Reading Side-Chain Replacements in a Minibinder Against an Integrase

The target is an integrase from Micromonospora, possibly a single domain of it: MRARLRQMHIDGRTYTWRAALHSVRVNGFSRRAVYVRAWGSGGKNSQKLEADLLSAPGPYVVDDGYPTPADVRAVILCGLESGWQPEQRGGTFVLSDREHGANFAAPGFQLTNPVRPGESADPTTHEAQQQG

The starting binder has 65 residues: QEYDEDDEEFRRLLSEYNPEDIEILREFLGGSEEYLKFFIFMVESPDDFKIFIKEIREYLAAKAQ

Computed backbone of the complex, before any changes:
């Protein structure tokens, strides 16, 4: 079953969101990747917020490395602070650690950076890769 | 209504897992049914779930010393 669309209320406004949790392997270690998508009150016709999160590396560190609703809230707040326009029709606003990491505050997770075509993986993205 | 559908689907998904694994997950999540539902709805792969449970068991065992 695919992740369900859920709602979150922040400061009297409603956001539609979904998140998917995956185990990914990075340099021989399993880490948690969280793929967050969100929309404003216009639903999927509004500007989509996209954020891909990766858990911090560590041998036994699991306590902050699984997502909670607070992590989704942090994504939405980061989007709003960074210029995401949930009332605008269409388009996609992508959060990245390079551009928006300073506005993202969630323990145990960091934003990732999209890999551009022809670009090597940025070391600050924690070298996260989804294997097919 | 939306709440009723989510509860039915949640119970169906829970029934597909080993009850012992679900109890470990509940302990990790502090007994929160809300957080358990959140977790269960996000996991899309049974193989990933097994990995998560193994990691959580190891964490809880290490924490208990």
């Amino acid at each position: 079953m695919r992740a369900r669309l859920r709602q979150m209320h922040i400061d009297g406004r409603t956001y539609t969101w979904r998140a998917a949790l995956h185990s990914v392997r990075v340099n021989g270690f399993s880490r948690r990747a969280v793929y967050v998508r969100a929309w404003g009150s216009g639903g999927k016709n509004s500007q989509k917020l996209e954020a891909d999160l990766l858990s911090a590396p560590g041998p036994y560190v699991v306590d902050d490395g699984y997502p909670t609703p607070a992590d989704v809230r942090a994504v939405i707040l980061c989007g709003l602070e960074s210029g995401w326009q949930p009332e605008q029709r269409g388009g996609t606003f992508v959060l990245s650690d390079r551009e928006h990491g300073a506005n993202f505050a969630a323990p145990g997770f960091q934003l990732t950076n999209p890999v551009r075509p022809g670009e090597s993986a940025d070391p600050t993205t924690h070298e996260a890769q989804q294997q097919g | 209504q939306e709440y009723d559908e989510d509860d039915e689907e949640f119970r169906r998904l829970l029934s597909e897992y080993n009850p012992e694994d679900i109890e470990i997950l509940r302990e990790f999540l502090g007994g929160s049914e809300e957080y358990l539902k959140f977790f269960i709805f996000m996991v899309e792969s049974p193989d990933d779930f097994k990995i998560f449970i193994k990691e959580i068991r190891e964490y809880l065992a290490a924490k208990a010393q």

The site on the target spans strand residues R6, W17, A19 to S23, S30, R32 and V34, loop residues M1 to R4, Y60, V62 and D64 to T68, and helical P69 and V72. All structures and effects here come from computation, with none measured by experiment. Each mutant is built on and compared with the template, meaning the best design so far.

Problem. In binder helix 4, F52 packs against target L21, H22, S23, R32 and Y66, and I56 against Y66. Is F52I+I56K predicted to hold onto the target as well as before?

Solution. No, it is predicted to hold on far less well, and no reliable bound arrangement emerges. Losing a broad ring and putting a charge beside target Y66 could both hurt, but their effects cannot be separated.

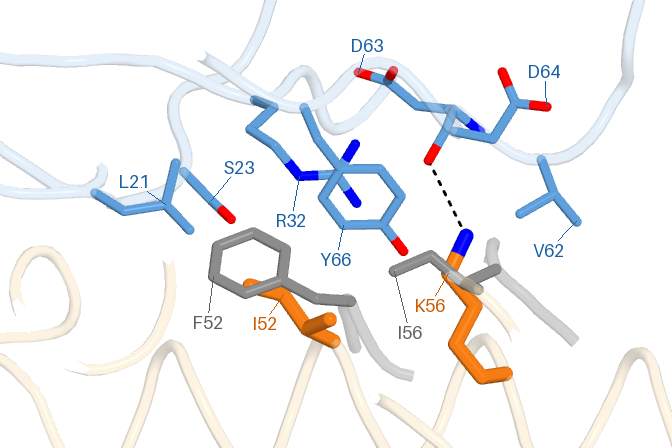
F52I+I56K near target L21, S23, R32 and Y66, with old side chains gray, new ones orange and target residues blue. These views use one predicted model apiece and draw its polar contacts as dashes; the text counts only contacts that most of the models share.

Problem. F38, in binder helix 3, lies against target W17, P67, T68, P69 and V72, while binder F52 covers target L21 to S23, R32 and Y66. With F38H+F52K, is predicted binding tightened or loosened?

Solution. Greatly loosened, by the look of it, and the binder cannot be placed with confidence. Polar side chains probably make poor substitutes for two well-packed hydrophobic rings, though neither replacement can be blamed alone.

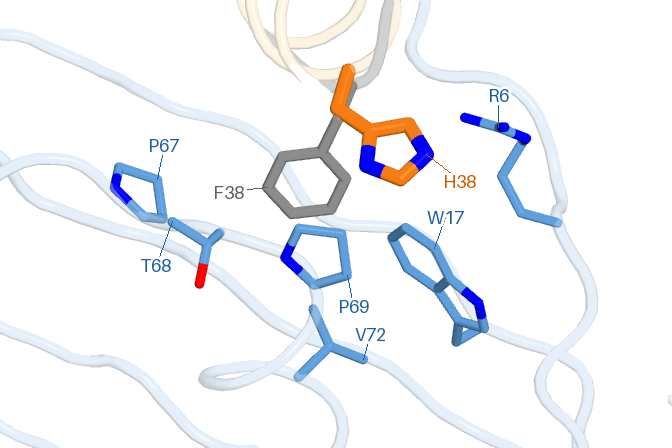
F38H, laid onto the template's pose, near target W17, P67, P69 and V72.

Problem. F38W alone enlarges the binder ring that meets target W17, P67 to P69 and V72. Does it give the target a stronger predicted partner than the template?

Solution. No, a much weaker one in the model, with no dependable pose. Tryptophan is still aromatic, so the likely difficulty is fitting its larger double ring among the target's tryptophan and prolines.

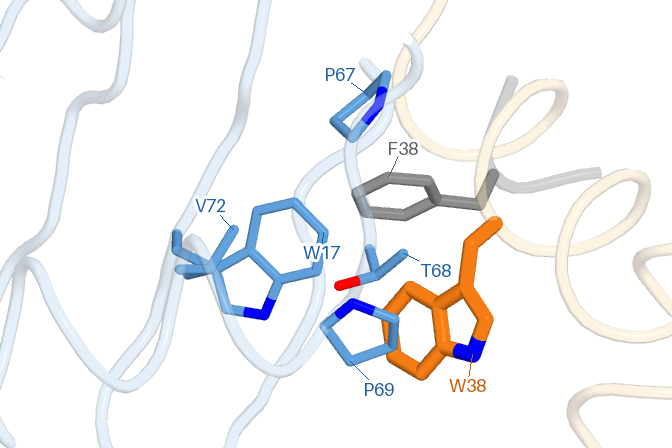
F38W beside target W17, P67, T68, P69 and V72.

Problem. Binder E2 sits in the N-terminal loop and has no lasting contact with the target. Does E2I weaken the modelled interaction?

Solution. Yes, the modelled interaction weakens. Isoleucine finds no steady partner either, so contacts do not explain the result. A hydrophobic side chain may simply be ill suited to this loop.

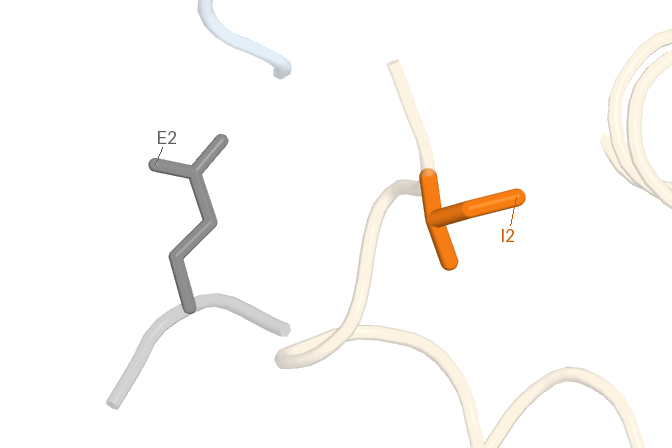
E2I, with the old binder laid onto the new pose and no target residue close enough to draw.

Problem. I51, in binder helix 4, rests against target S23. Up, down or flat: how does I51P affect predicted binding?

Solution. Sharply down, and the prediction settles on no trustworthy complex. Proline lacks the amide hydrogen that a helix needs, so it probably distorts the segment carrying binder F52 and E55.

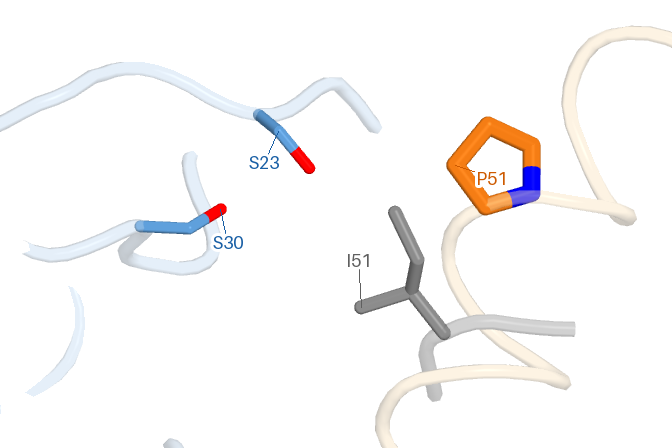
I51P near target S23 and S30.

Problem. M42, in binder helix 3, packs against target A19, L21 and P67 and forms a backbone-to-backbone hydrogen bond with L21. Does M42L reduce the predicted affinity?

Solution. No, predicted affinity increases. L42 keeps the hydrogen bond and the contacts with A19 and P67, and packs on target W17 instead of L21. Binder V43 now meets L21, while binder Y59 leaves target V62. Branched, less flexible leucine may fit this hydrophobic patch more snugly. M42L is carried into the template.

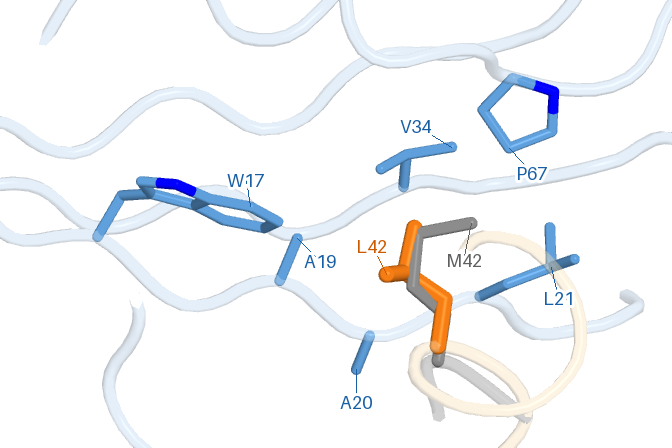
M42L among target W17, A19, L21 and P67.

Problem. With L42 in place, binder F38 still touches target W17, P67 to P69 and V72. Is F38W expected to hold onto the target as well as this template does?

Solution. No, it is expected to hold on much less well. W38 gains a hydrogen bond to the backbone of target P67 but loses V72. Binder Y59 and A62 gain contacts, while binder Y35, L42 and V43 lose target P69, W17 and L21, respectively. The larger ring seems to unsettle its neighbours.

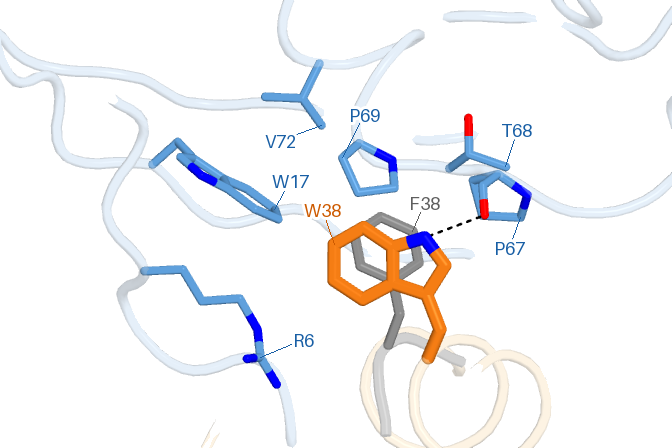
F38W near target R6, W17, P67, P69 and V72.

Problem. E2N+F38W changes the binder's noncontacting E2 along with the ring against target W17, P67 to P69 and V72. Is predicted binding tightened or loosened?

Solution. Greatly loosened, it appears, with no convincing placement on the target. F38W alone already does badly on this template, making it the likely cause, and the result says little about E2N.

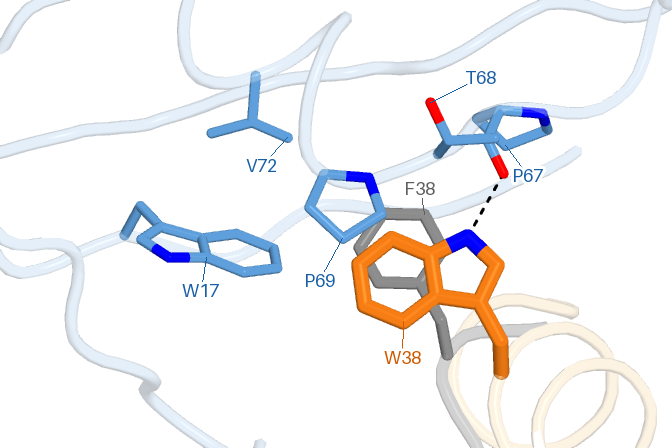
F38W, from E2N+F38W, beside target W17, P67, P69 and V72.

Problem. Binder E44, in the loop after helix 3, touches target A20, and binder F38 sits at the target's W17 patch. Does F38W+E44A make a stronger predicted partner than the template?

Solution. No, a far weaker one is predicted. A44 makes a backbone hydrogen bond with target L21 and touches H22, and W38 again bonds to the P67 backbone. However, binder Y35 loses target T68 and P69, and binder L42 loses W17. The added hydrogen bonds apparently cannot offset the disturbed packing.

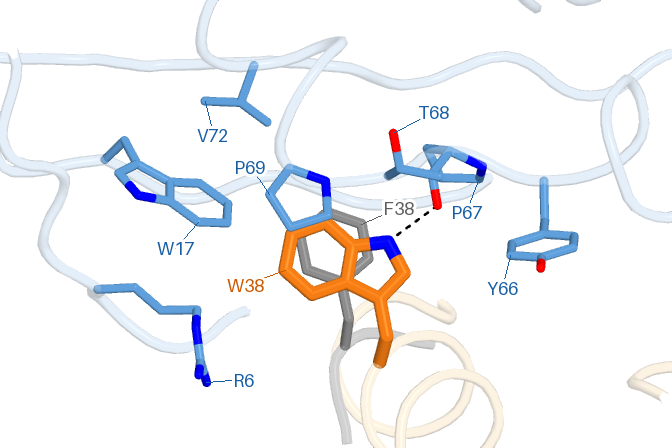
F38W, from F38W+E44A, near target W17, Y66, P67 and P69.

Problem. Y17 lies in a binder loop and makes no consistent contact with the target. Does Y17V weaken the computed interaction?

Solution. Yes, the computed interaction weakens greatly. V17 has no steady contact either, yet binder D48 loses its hydrogen bonds to target H22 and S23, while binder Y59 regains target V62. The tyrosine may support the binder's own fold, although the contacts cannot establish that.

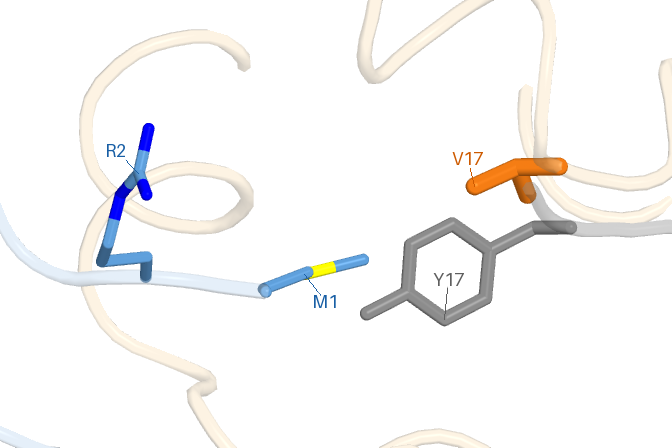
Y17V near target M1 and R2.

Problem. R12, in binder helix 1, only grazes target M1, and binder E2 has no regular partner. Up, down or flat: how does E2N+R12E affect predicted binding?

Solution. Up. Neither new residue touches the target steadily. Binder L29 and Y35 gain target Y66 and binder F39 gains P67, while binder F38 loses V72, V43 loses L21, and D48 loses its hydrogen bond to H22. A more negative helix 1 may suit the target's R2, R4 and R6, but neither replacement is tested alone. Both join the template.

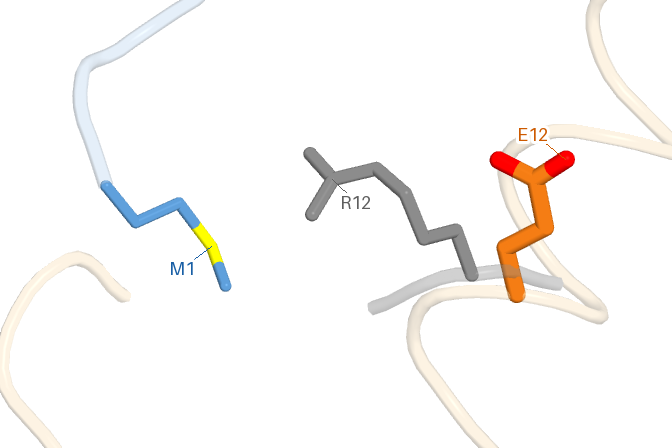
R12E, from E2N+R12E, near target M1.

Problem. Binder F38 now contacts target W17 and P67 to P69. Does F38W reduce the predicted affinity of this template?

Solution. Yes, predicted affinity falls steeply. W38 reaches target V72 but gives up P67, and binder E55 adds a hydrogen bond to target S30. Again, the bigger ring seems unable to sit as phenylalanine does.

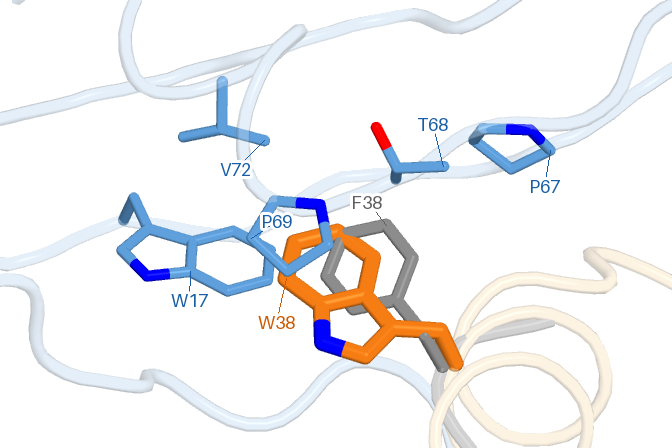
F38W against target W17, P67, T68, P69 and V72.

Problem. Binder F52 spans target L21, H22, S23 and R32. Is F52V predicted to hold onto the target as well as before?

Solution. No, its predicted hold is far weaker. V52 only brushes L21, H22 and R32, and binder D48 and I51 lose contacts with target H22 and S23. New polar links from binder E44 to target R18, and from binder E55 to S23 and S30, do not compensate. Valine is probably too short to cover this surface, and it also favors helices less.

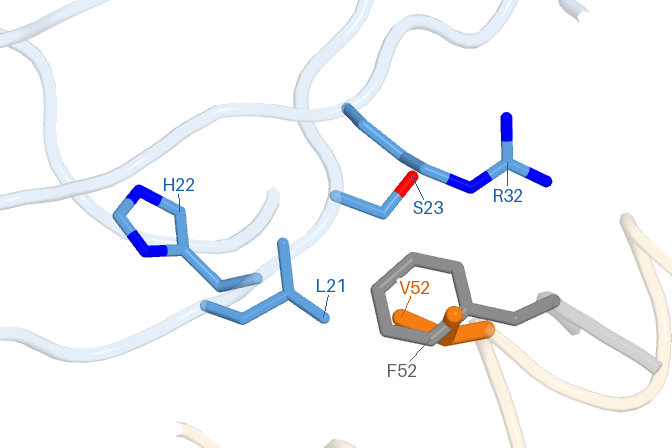
F52V facing target L21, H22, S23 and R32.

Problem. E9, in binder helix 1, forms salt bridges with target R4 and R6, and binder L42 packs on target W17, A19 and P67. With E9D+L42M, is predicted binding tightened or loosened?

Solution. Loosened, by the look of it. The shorter D9 bridges only to R4, and M42 trades W17 for L21. This agrees with the earlier advantage of leucine at 42, though the cost of E9D itself remains unknown.

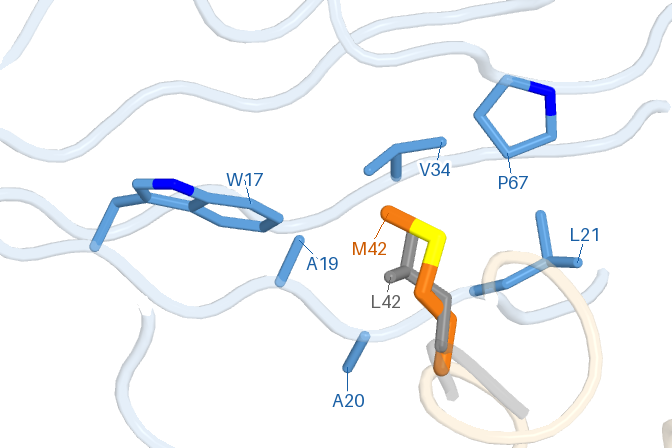
L42M, from E9D+L42M, among target W17, A19, L21 and P67.

Problem. Binder S32 occupies a loop, with no persistent target contact. Does S32D give the target a stronger predicted partner than the template?

Solution. No, a weaker one is predicted. D32 also stays clear of the target. Among several shifts, binder E5 gains a salt bridge to target R4, but binder E9 loses R6, F28 loses D64 and L29 loses Y66. The effect looks indirect, perhaps through the loop's shape, and shows that extra negative charge is not always helpful.

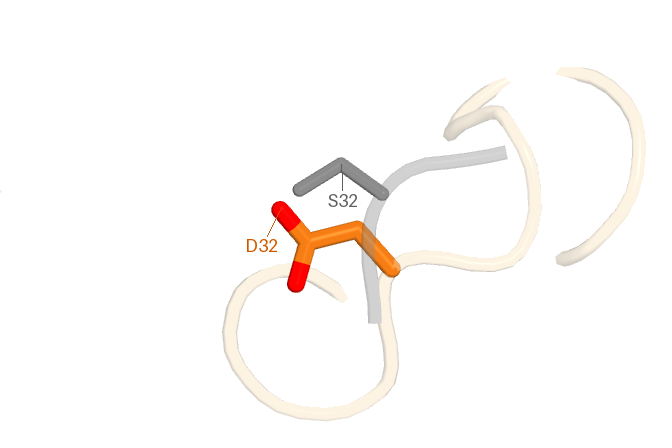
S32D, with no target residue near enough to draw.

Problem. In binder helix 3, F41 packs on target R6, and F38 on W17 and P67 to P69. Does F38W+F41L weaken the modelled interaction?

Solution. Yes, the modelled interaction weakens, though less than with F38W alone. W38 reaches R6 and loses P67, while L41 makes only glancing contact with target R2 and R6. Binder F39 also loses P67, and binder E55 loses its salt bridge to target R32. The smaller leucine may leave some room for tryptophan, but the template stays ahead.

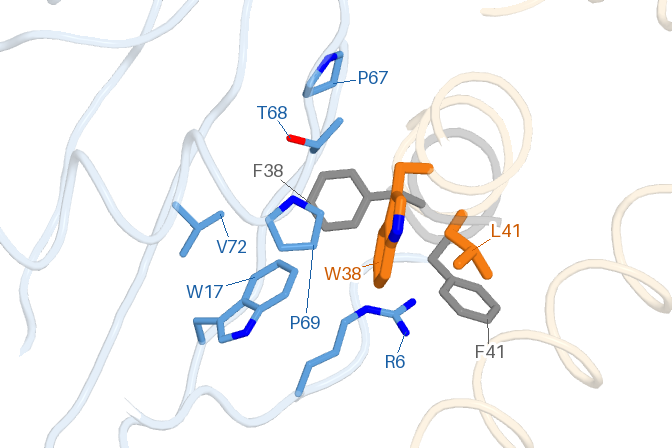
F38W+F41L near target R6, W17, P67 and P69.

The best design overall is E2N+R12E+M42L, which has a confidently modelled interface and is predicted to bind far better than the start: QNYDEDDEEFRELLSEYNPEDIEILREFLGGSEEYLKFFIFLVESPDDFKIFIKEIREYLAAKAQ

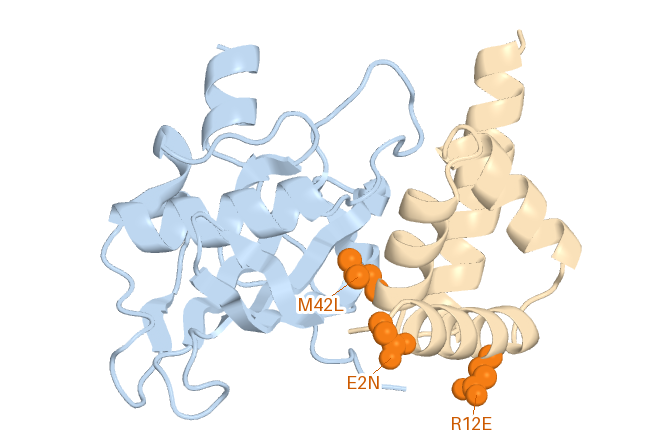
The final complex, with the target pale blue, the binder pale orange and the changed side chains as orange spheres.

The predictions favor a hydrophobic centre with closely fitted side chains: phenylalanine at binder 38 against target W17 and P67 to P69, leucine at 42 against W17, A19 and P67, and phenylalanine at 52 across L21 to S23 and R32. Binder F28, L29, Y35 and F39 cover target Y66, although these positions are not varied. Around that centre, acidic binder D6 and E9 meet the target's R4 and R6 patch, and binder E55 pairs with R32. N2 and E12 are favored as a pair.

The predictions argue against tryptophan at 38, a small side chain at 52, polar replacements at both together, and proline at 51 in helix 4. They also favor keeping binder Y17 and S32 and avoiding isoleucine at 2, even though these positions make no steady contact with the target.